Interviewer: The target is a bacterial multi-ubiquitin domain-containing protein: MNQVDSQSAAAQQVPPAAKPDKHVVTVTVDGQAKEVARGNHLVSEFKASVGVPADYELDQVVDGEFKPLADDATLHIKGGEVFVSHVRRGGSS

The starting nanobody, numbered sequentially along its chain, is: DVQLVESGGGLVQPGGSLRLSCAASGDFPSILMMGWYRQAPGKQRELVATIISETNTKYADSVKGRFTISRDNAKNTVYLQMNSLRPEDTAVYYCNALIQYGPGDYGFYWGQGTLVTVSS

Structure prediction before any mutation:
């Protein structure tokens, strides 16, 4: 369950400069840099957008551990996240 | 088998500098990511910095501008340059590595840690 890990309000408030809206940020997937939209993603759609096959498991690398992400979960992207993918066993499609 | 060996820890006065090194040895094809974590007494281990490439690094907010992570791929070694050290940087510092063996085949490895003490 990956709904809303996000609440680090680390971003500086920049009152006079308008922030650009919808930003593309960089994440790493299987060692490769990928540009993705900032904000919420359905994991299955995120996988397709970064080239991870639908039948692979996507894990986020957090605190030196793999955190599995279910295809129907919501992933919040803020930039700098690291993902790896794994071949699923037993139930492949 | 993969071993990570940290070095460079020690006692330093506030405002001082230390450089940590961590060398990976063993039989493995490539290291995807290396990083530094730390654990102070009574606290959980926390991220300090990670590096995938020269242009792909991440730092904890508490160390930005003071610490620099770098990597020598030919030596399978990661470094942490720690400047402007403060007493709250006192901790055991752990190296880790994420190794990719093939598609869908990854492993995490941790070193044994090196102690950094910042005290006057």
């Amino acid at each position: 369950m990956n709904q809303v890990d996000s609440q680090s309000a680390a971003a500086q408030q920049v009152p006079p400069a308008a922030k650009p809206d919808k930003h593309v940020v960089t994440v790493t997937v299987d060692g490769q840099a990928k540009e993705v939209a900032r904000g919420n993603h359905l994991v299955s759609e995120f996988k397709a957008s970064v080239g991870v096959p639908a039948d692979y498991e996507l894990d986020q690398v957090v605190d030196g551990e793999f955190k599995p992400l279910a295809d129907d979960a919501t992933l919040h992207i803020k930039g700098g996240e690291v993902f790896v993918s794994h071949v699923r066993r037993g139930g492949s499609s | 088998d993969v071993q990570l060996v940290e070095s460079g820890g020690g006692l330093v006065q506030p405002g001082g500098s230390l450089r940590l090194s961590c060398a990976a040895s063993g039989d493995f094809p490539s290291i995807l990511m290396m990083g530094w974590y730390r654990q102070a007494p009574g606290k959980q281990r926390e991220l300090v910095a990670t590096i995938i490439s020269e242009t792909n690094t991440k730092y904890a907010d508490s160390v930005k501008g003071r610490f620099t992570i770098s990597r020598d791929n030919a030596k399978n070694t990661v470094y942490l340059q720690m400047n402007s050290l403060r007493p709250e940087d006192t901790a055991v510092y752990y190296c880790n590595a994420l190794i990719q063996y093939g598609p869908g085949d990854y492993g995490f490895y941790w070193g044994q840690g090196t102690l950094v003490t910042v005290s006057s």

Designer: Every structure and binding outcome here is a computed prediction, with no experiment behind it.

Interviewer: Rank T57I/F108I against the starting design. Which binds more strongly?

Designer: The variant is predicted to be far stronger and becomes the parent. In the binder's CDR3, Ile108 keeps the old phenylalanine's contacts with target Gly64, Glu65 and Phe66 but gives up Val61, while binder Leu98 gains target Val84. A smaller hydrophobic side chain may let the loop settle more snugly. Position 57, in CDR2, has no lasting contact before or after, but neither change can be credited alone.

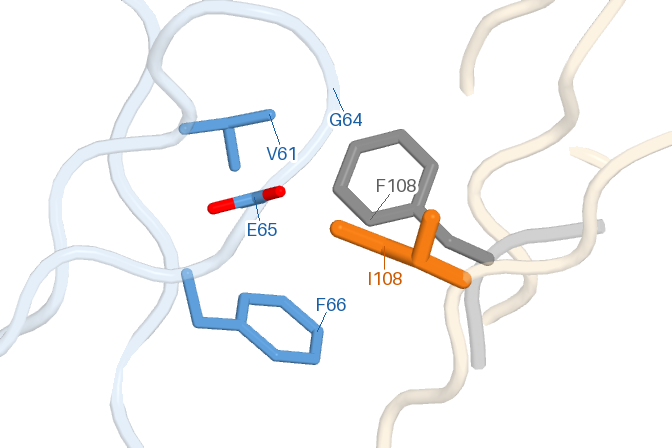
F108I beside target Val61, Gly64, Glu65 and Phe66, with the old side chain gray, the new one orange and target residues blue. The close-ups each come from a single predicted structure, whose polar contacts are dashed; the discussion ignores those that don't recur across predictions.

Interviewer: Does L32F/L98W hurt binding?

Designer: Yes, badly, according to the prediction. In the parent, CDR1's Leu32 rests against target Gly31, and CDR3's Leu98 against target Phe66 and Val84. With aromatic rings at both positions, no reliable bound arrangement emerges. One or both rings may be too bulky.

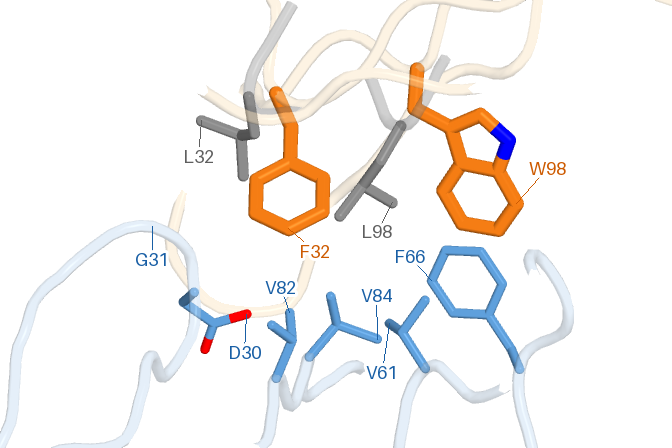
L32F/L98W with target Asp30, Gly31, Val61, Phe66, Val82 and Val84.

Interviewer: Suppose someone swaps in G104R/D105R. Is that an upgrade?

Designer: It is more of a wash in predicted binding, so the parent stays. Binder Gly104 makes a backbone-to-backbone hydrogen bond with target Val87, whereas Arg104 lies against target Tyr56. Position 105 loses only a faint contact with target Ser85. The new packing in this part of CDR3 may offset the lost bond.

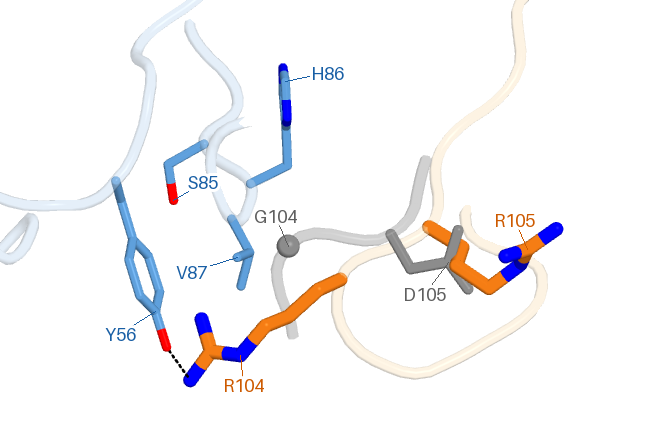
G104R/D105R with target Tyr56, Ser85, His86 and Val87.

Interviewer: Would G104L bind less well than the parent?

Designer: Yes, it is expected to bind far less well. Where glycine bonds to the backbone of target Val87, leucine leaves the complex with no dependable placement. Since arginine is tolerated here alongside D105R, size alone seems an unlikely cause. A branched, greasy side chain may fit worse than a long, flexible one.

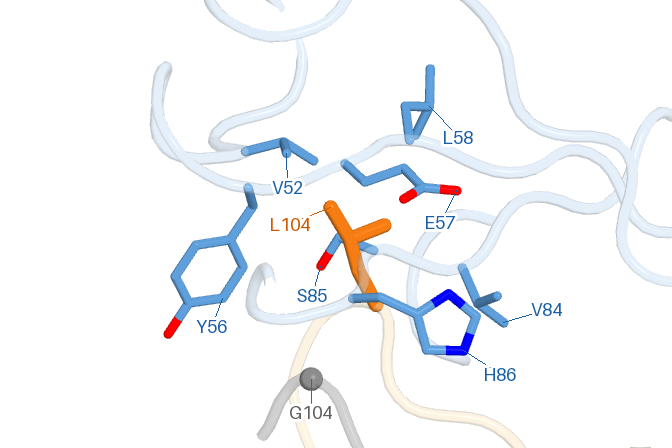
G104L laid onto the parent's pose, with target residues including Tyr56, Val84, Ser85 and His86.

Interviewer: Which binds more strongly, Y106L/G107R or the parent?

Designer: The parent, by a wide predicted margin. Its CDR3 residue Tyr106 hydrogen-bonds to target Asp30 and nestles against Asp30, Phe66 and Val84, while binder Gly107 grazes Phe66. The variant has no convincing docked position. Losing the tyrosine could explain that, as could crowding from arginine.

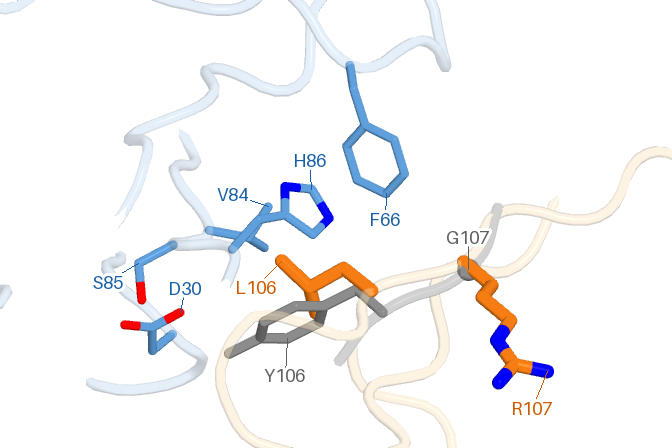
Y106L/G107R laid onto the parent's pose, with target Asp30, Phe66, Val84, Ser85 and His86.

Interviewer: Does Q100E/D105E harm the interaction?

Designer: Yes, predicted binding weakens. In CDR3, Gln100 brushes target Asp30 and Asp105 brushes target Ser85. Neither glutamate holds a contact, and the binder shifts. An added negative charge near Asp30 may be repelled, though the two changes aren't separated.

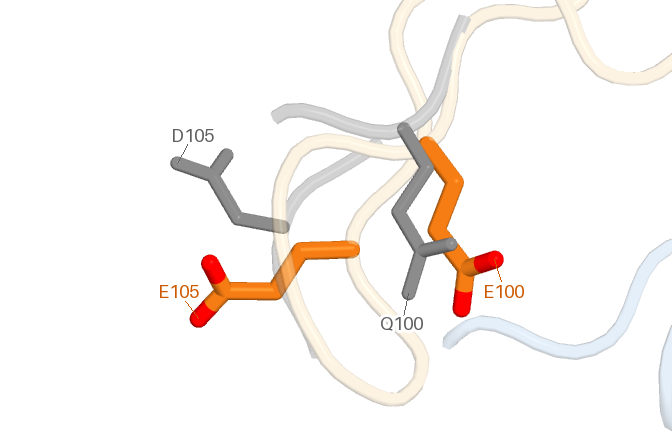
Q100E/D105E with the parent laid onto the new pose and no target residue close enough to draw.

Interviewer: Would I108V be an upgrade?

Designer: No, it is predicted to be a large downgrade. Binder Ile108 covers target Gly64, Glu65 and Phe66, and with valine the binding arrangement becomes uncertain. Valine is only one carbon smaller, which suggests that this patch needs isoleucine's extra reach.

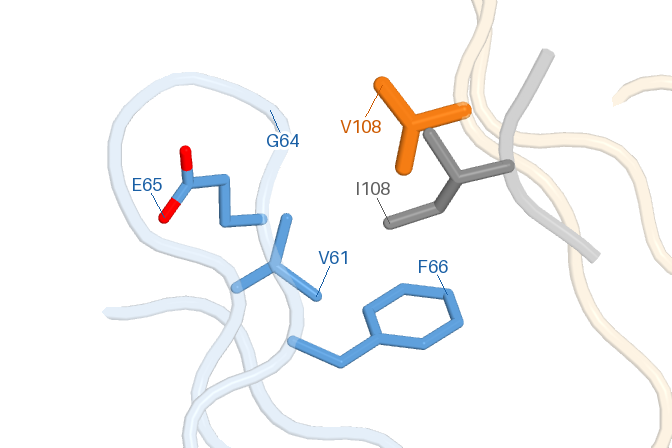
I108V with target Val61, Gly64, Glu65 and Phe66.

Interviewer: Would Q100R bind less well than the parent?

Designer: No, about as well in the prediction, and the parent is kept. Binder Arg100 only skims target Asp30, as glutamine does. Opposite charges could pair up, but no salt bridge appears, perhaps because the position is too peripheral.

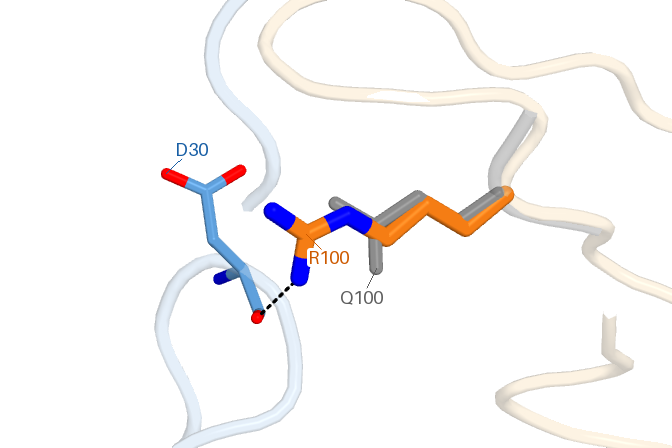
Q100R with target Asp30.

Interviewer: How does G104Q/Y106Q rank against the parent?

Designer: The parent is predicted to bind much more strongly. The variant docks differently: Gln104 just reaches target Gly79, and Gln106 hydrogen-bonds to the backbone of target Gly80. These replace Gly104's bond to target Val87 and Tyr106's hold on target Asp30, Phe66 and Val84. Glutamine offers hydrogen bonds but no broad ring, which may be why the original seating is lost.

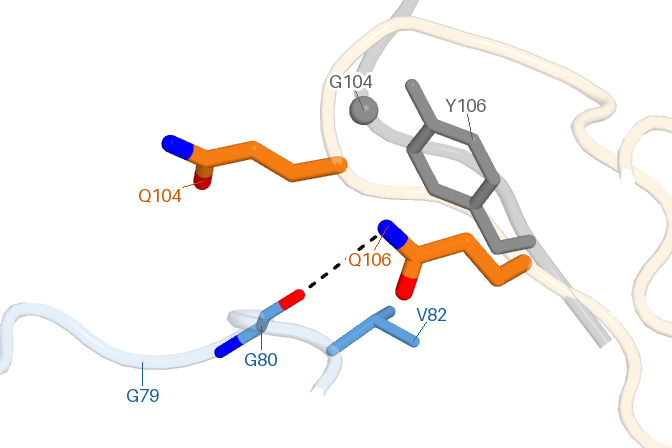
G104Q/Y106Q with the parent laid onto the new pose, beside target Gly79, Gly80 and Val82.

Interviewer: Does N96Q/Y106L hurt binding?

Designer: Yes, the predicted loss is large, and the variant finds no trustworthy fit. Asn96, at the base of CDR3, makes only glancing contact with target Gly64. Tyr106 has much more to lose at target Asp30, Phe66 and Val84, so its replacement is the likelier cause.

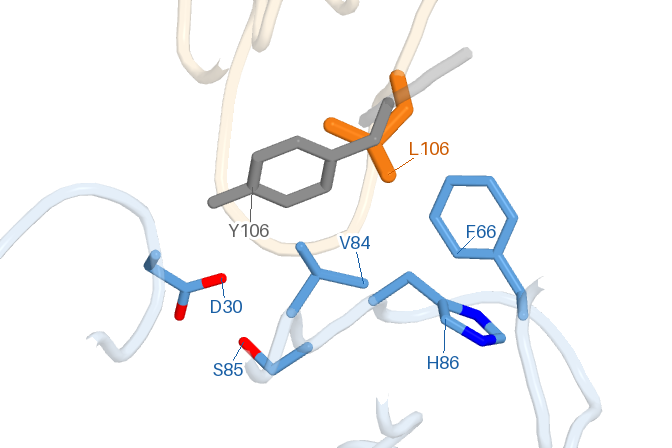
Y106L with target Asp30, Phe66, Val84, Ser85 and His86.

Interviewer: Suppose Y106L goes in alone. Is that an improvement?

Designer: No, a steep downgrade in predicted binding, again without a reliable complex. This change is therefore enough to account for both earlier pairs containing it. Leucine is hydrophobic, but it lacks both the hydroxyl for target Asp30 and the flat ring for target Phe66 and Val84. Tyrosine probably suits the site by serving both needs.

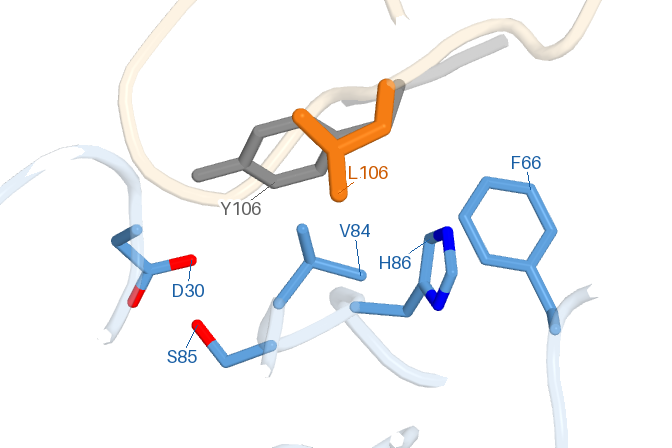
Y106L laid onto the parent's pose, with target Asp30, Phe66, Val84, Ser85 and His86.

Interviewer: Would L98W by itself bind less well?

Designer: Yes, far less well by prediction. Binder Leu98 fits against target Phe66 and Val84, while tryptophan gives no well-defined bound state. Its rigid double ring likely overfills the space. That could explain the L32F/L98W result, leaving the effect of L32F unknown.

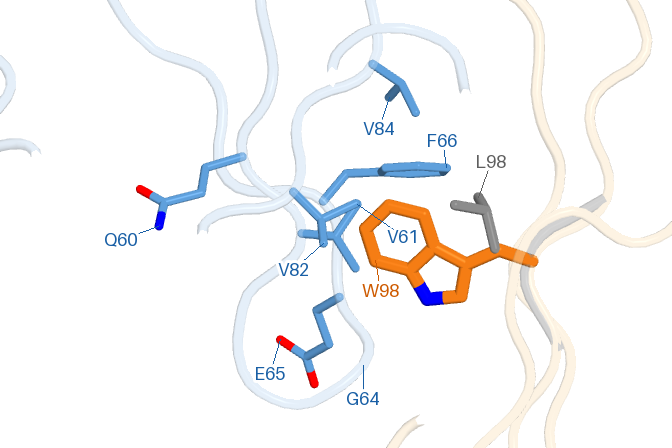
L98W laid onto the parent's pose, with target residues including Val61, Phe66, Val82 and Val84.

Interviewer: Rank N96D/G104K against the parent.

Designer: The parent is predicted to be stronger. Binder Lys104 trades the backbone bond with target Val87 for a salt bridge to Asp30 and packing against Tyr56, Ser85 and His86. Framework Trp110 also gains contact with target Asp63 and a hydrogen bond to Gly64's backbone. However, binder Leu98 loses target Val84, and Asp96, still grazing target Gly64, brings negative charge toward the acidic Asp63 and Glu65. Those costs may outweigh the new contacts.

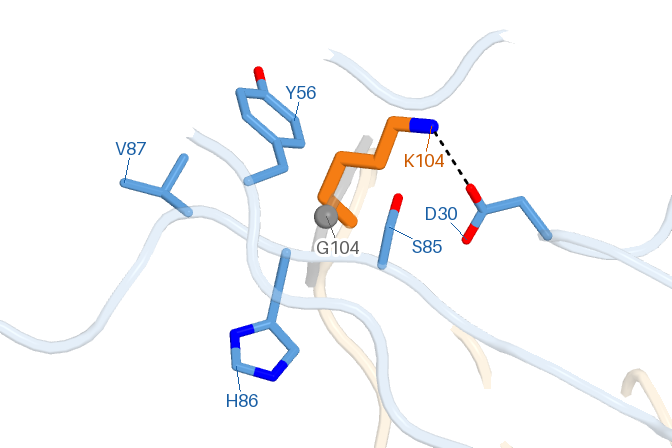
G104K with target Asp30, Tyr56, Ser85, His86 and Val87.

Interviewer: Does I52V/K58Q hurt binding?

Designer: No, it is predicted to help, and this variant becomes the parent. In CDR2, Ile52's packing on target Thr28 gives way to Val52's light contact with Thr28 and Val82. Gln58 just reaches target Gly79 and Gly80, where lysine has no regular partner. Binder Asn56 now rests on Gly80 and hydrogen-bonds to its backbone. That closer seating may outweigh losing binder Arg45's salt bridge with target Glu65 and binder Leu98's contact with target Val84. Which change is responsible is unresolved.

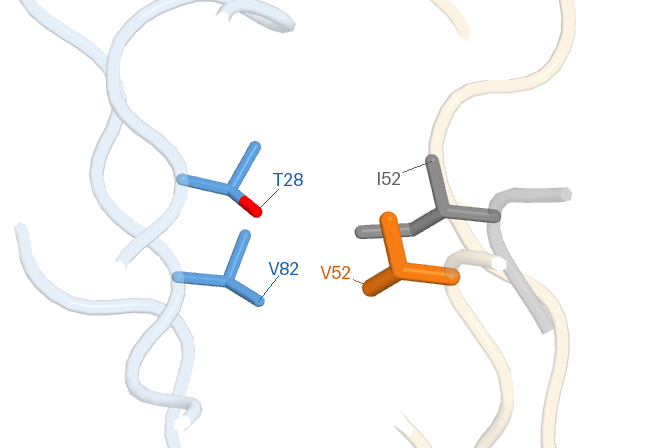
I52V with target Thr28 and Val82.

Interviewer: Would swapping in Y101R be an upgrade?

Designer: Yes, a predicted upgrade, and it is carried forward. Neither tyrosine nor arginine at this CDR3 position keeps in contact with the target, although binder Leu98 gains target Val61. The contacts don't directly explain the benefit. Arginine might alter the loop's shape or complement the acidic surface from a distance.

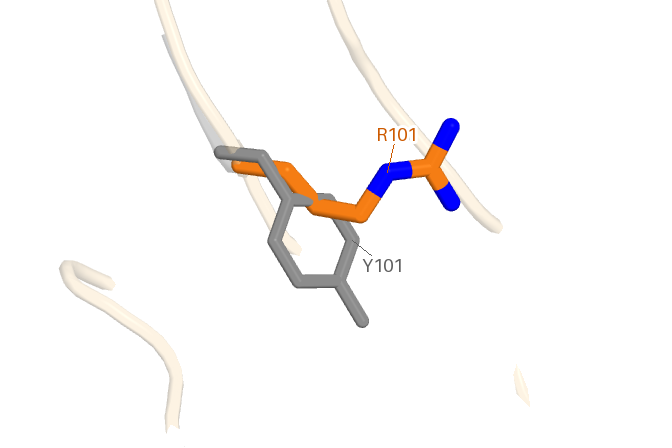
Y101R, with no target residue close enough to draw.

Interviewer: Would V52G bind less well than this parent?

Designer: Yes, it is expected to be much weaker. Binder Val52 touches target Thr28 and Val82 only lightly, and glycine loses even that. Removing the side chain may leave a gap or loosen CDR2, so a light contact doesn't make a residue dispensable.

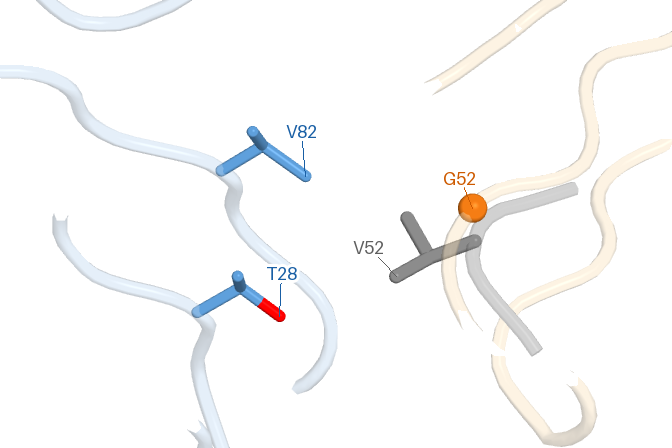
V52G with target Thr28 and Val82.

Interviewer: Which is stronger, L32H/G104T or the parent?

Designer: The parent, by a large predicted margin. Binder Leu32 lies against target Gly31, while His32 merely brushes Asp30. Binder Gly104 by now only skims target Ser85 and His86, and Thr104 holds no contact. The binder shifts, and its Asn56 no longer nestles against target Gly80. A polar ring at 32 or a branched side chain at 104 could each disturb the fit.

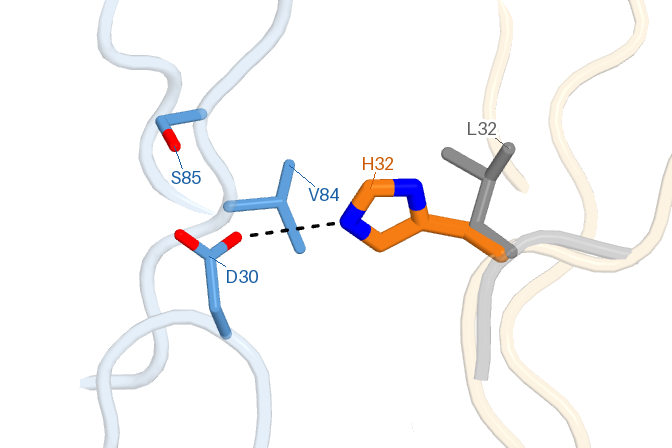
L32H with the parent laid onto the new pose, beside target Asp30, Val84 and Ser85.

Interviewer: Which design comes out best overall?

Designer: The one carrying I52V/T57I/K58Q/Y101R/F108I. It has a confidently modelled interface and is predicted to bind far better than the start: DVQLVESGGGLVQPGGSLRLSCAASGDFPSILMMGWYRQAPGKQRELVATIVSETNIQYADSVKGRFTISRDNAKNTVYLQMNSLRPEDTAVYYCNALIQRGPGDYGIYWGQGTLVTVSS

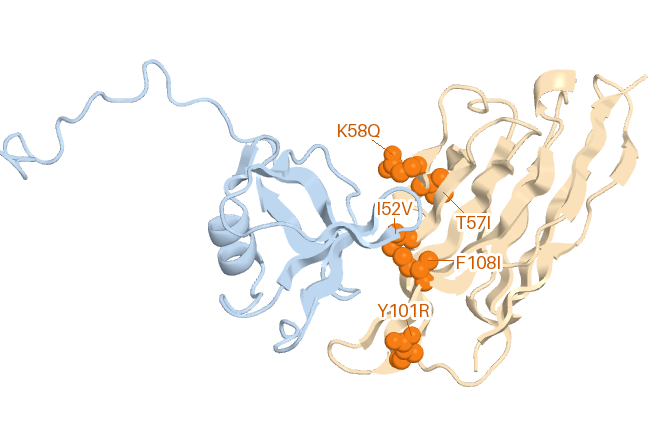
The whole final complex, with the target pale blue, the binder pale orange and side chains that differ from the start as orange spheres.

Interviewer: What does this target want from a binder?

Designer: The predictions favor closely sized hydrophobic side chains over the target's strand residues Val61, Phe66, Val82 and Val84, with hydrogen bonds around them. CDR3 carries much of this. Tyr106 supplies a ring for target Phe66 and Val84 and a hydroxyl for Asp30, Leu98 fits against Val61, Phe66 and Val84, and Ile108 covers Gly64 through Phe66.

In CDR1, Leu32 meets target Gly31, and Met33 meets Val61 and Val82. In CDR2, Asn56 bonds to target Gly80's backbone, and a small hydrophobic residue suits position 52. Framework Tyr37 and Trp110 hold the target's Asp63–Gly64 loop. Arginine is favored at binder position 101, despite having no direct partner.

The predictions argue against replacing the binder's Tyr106, enlarging Leu98 to tryptophan, trimming Ile108 to valine, or putting glycine at 52 or leucine at 104. Glycine remains the safest choice at 104. More tentatively, since the evidence comes from paired changes, they disfavor extra negative charge near the target's acidic residues.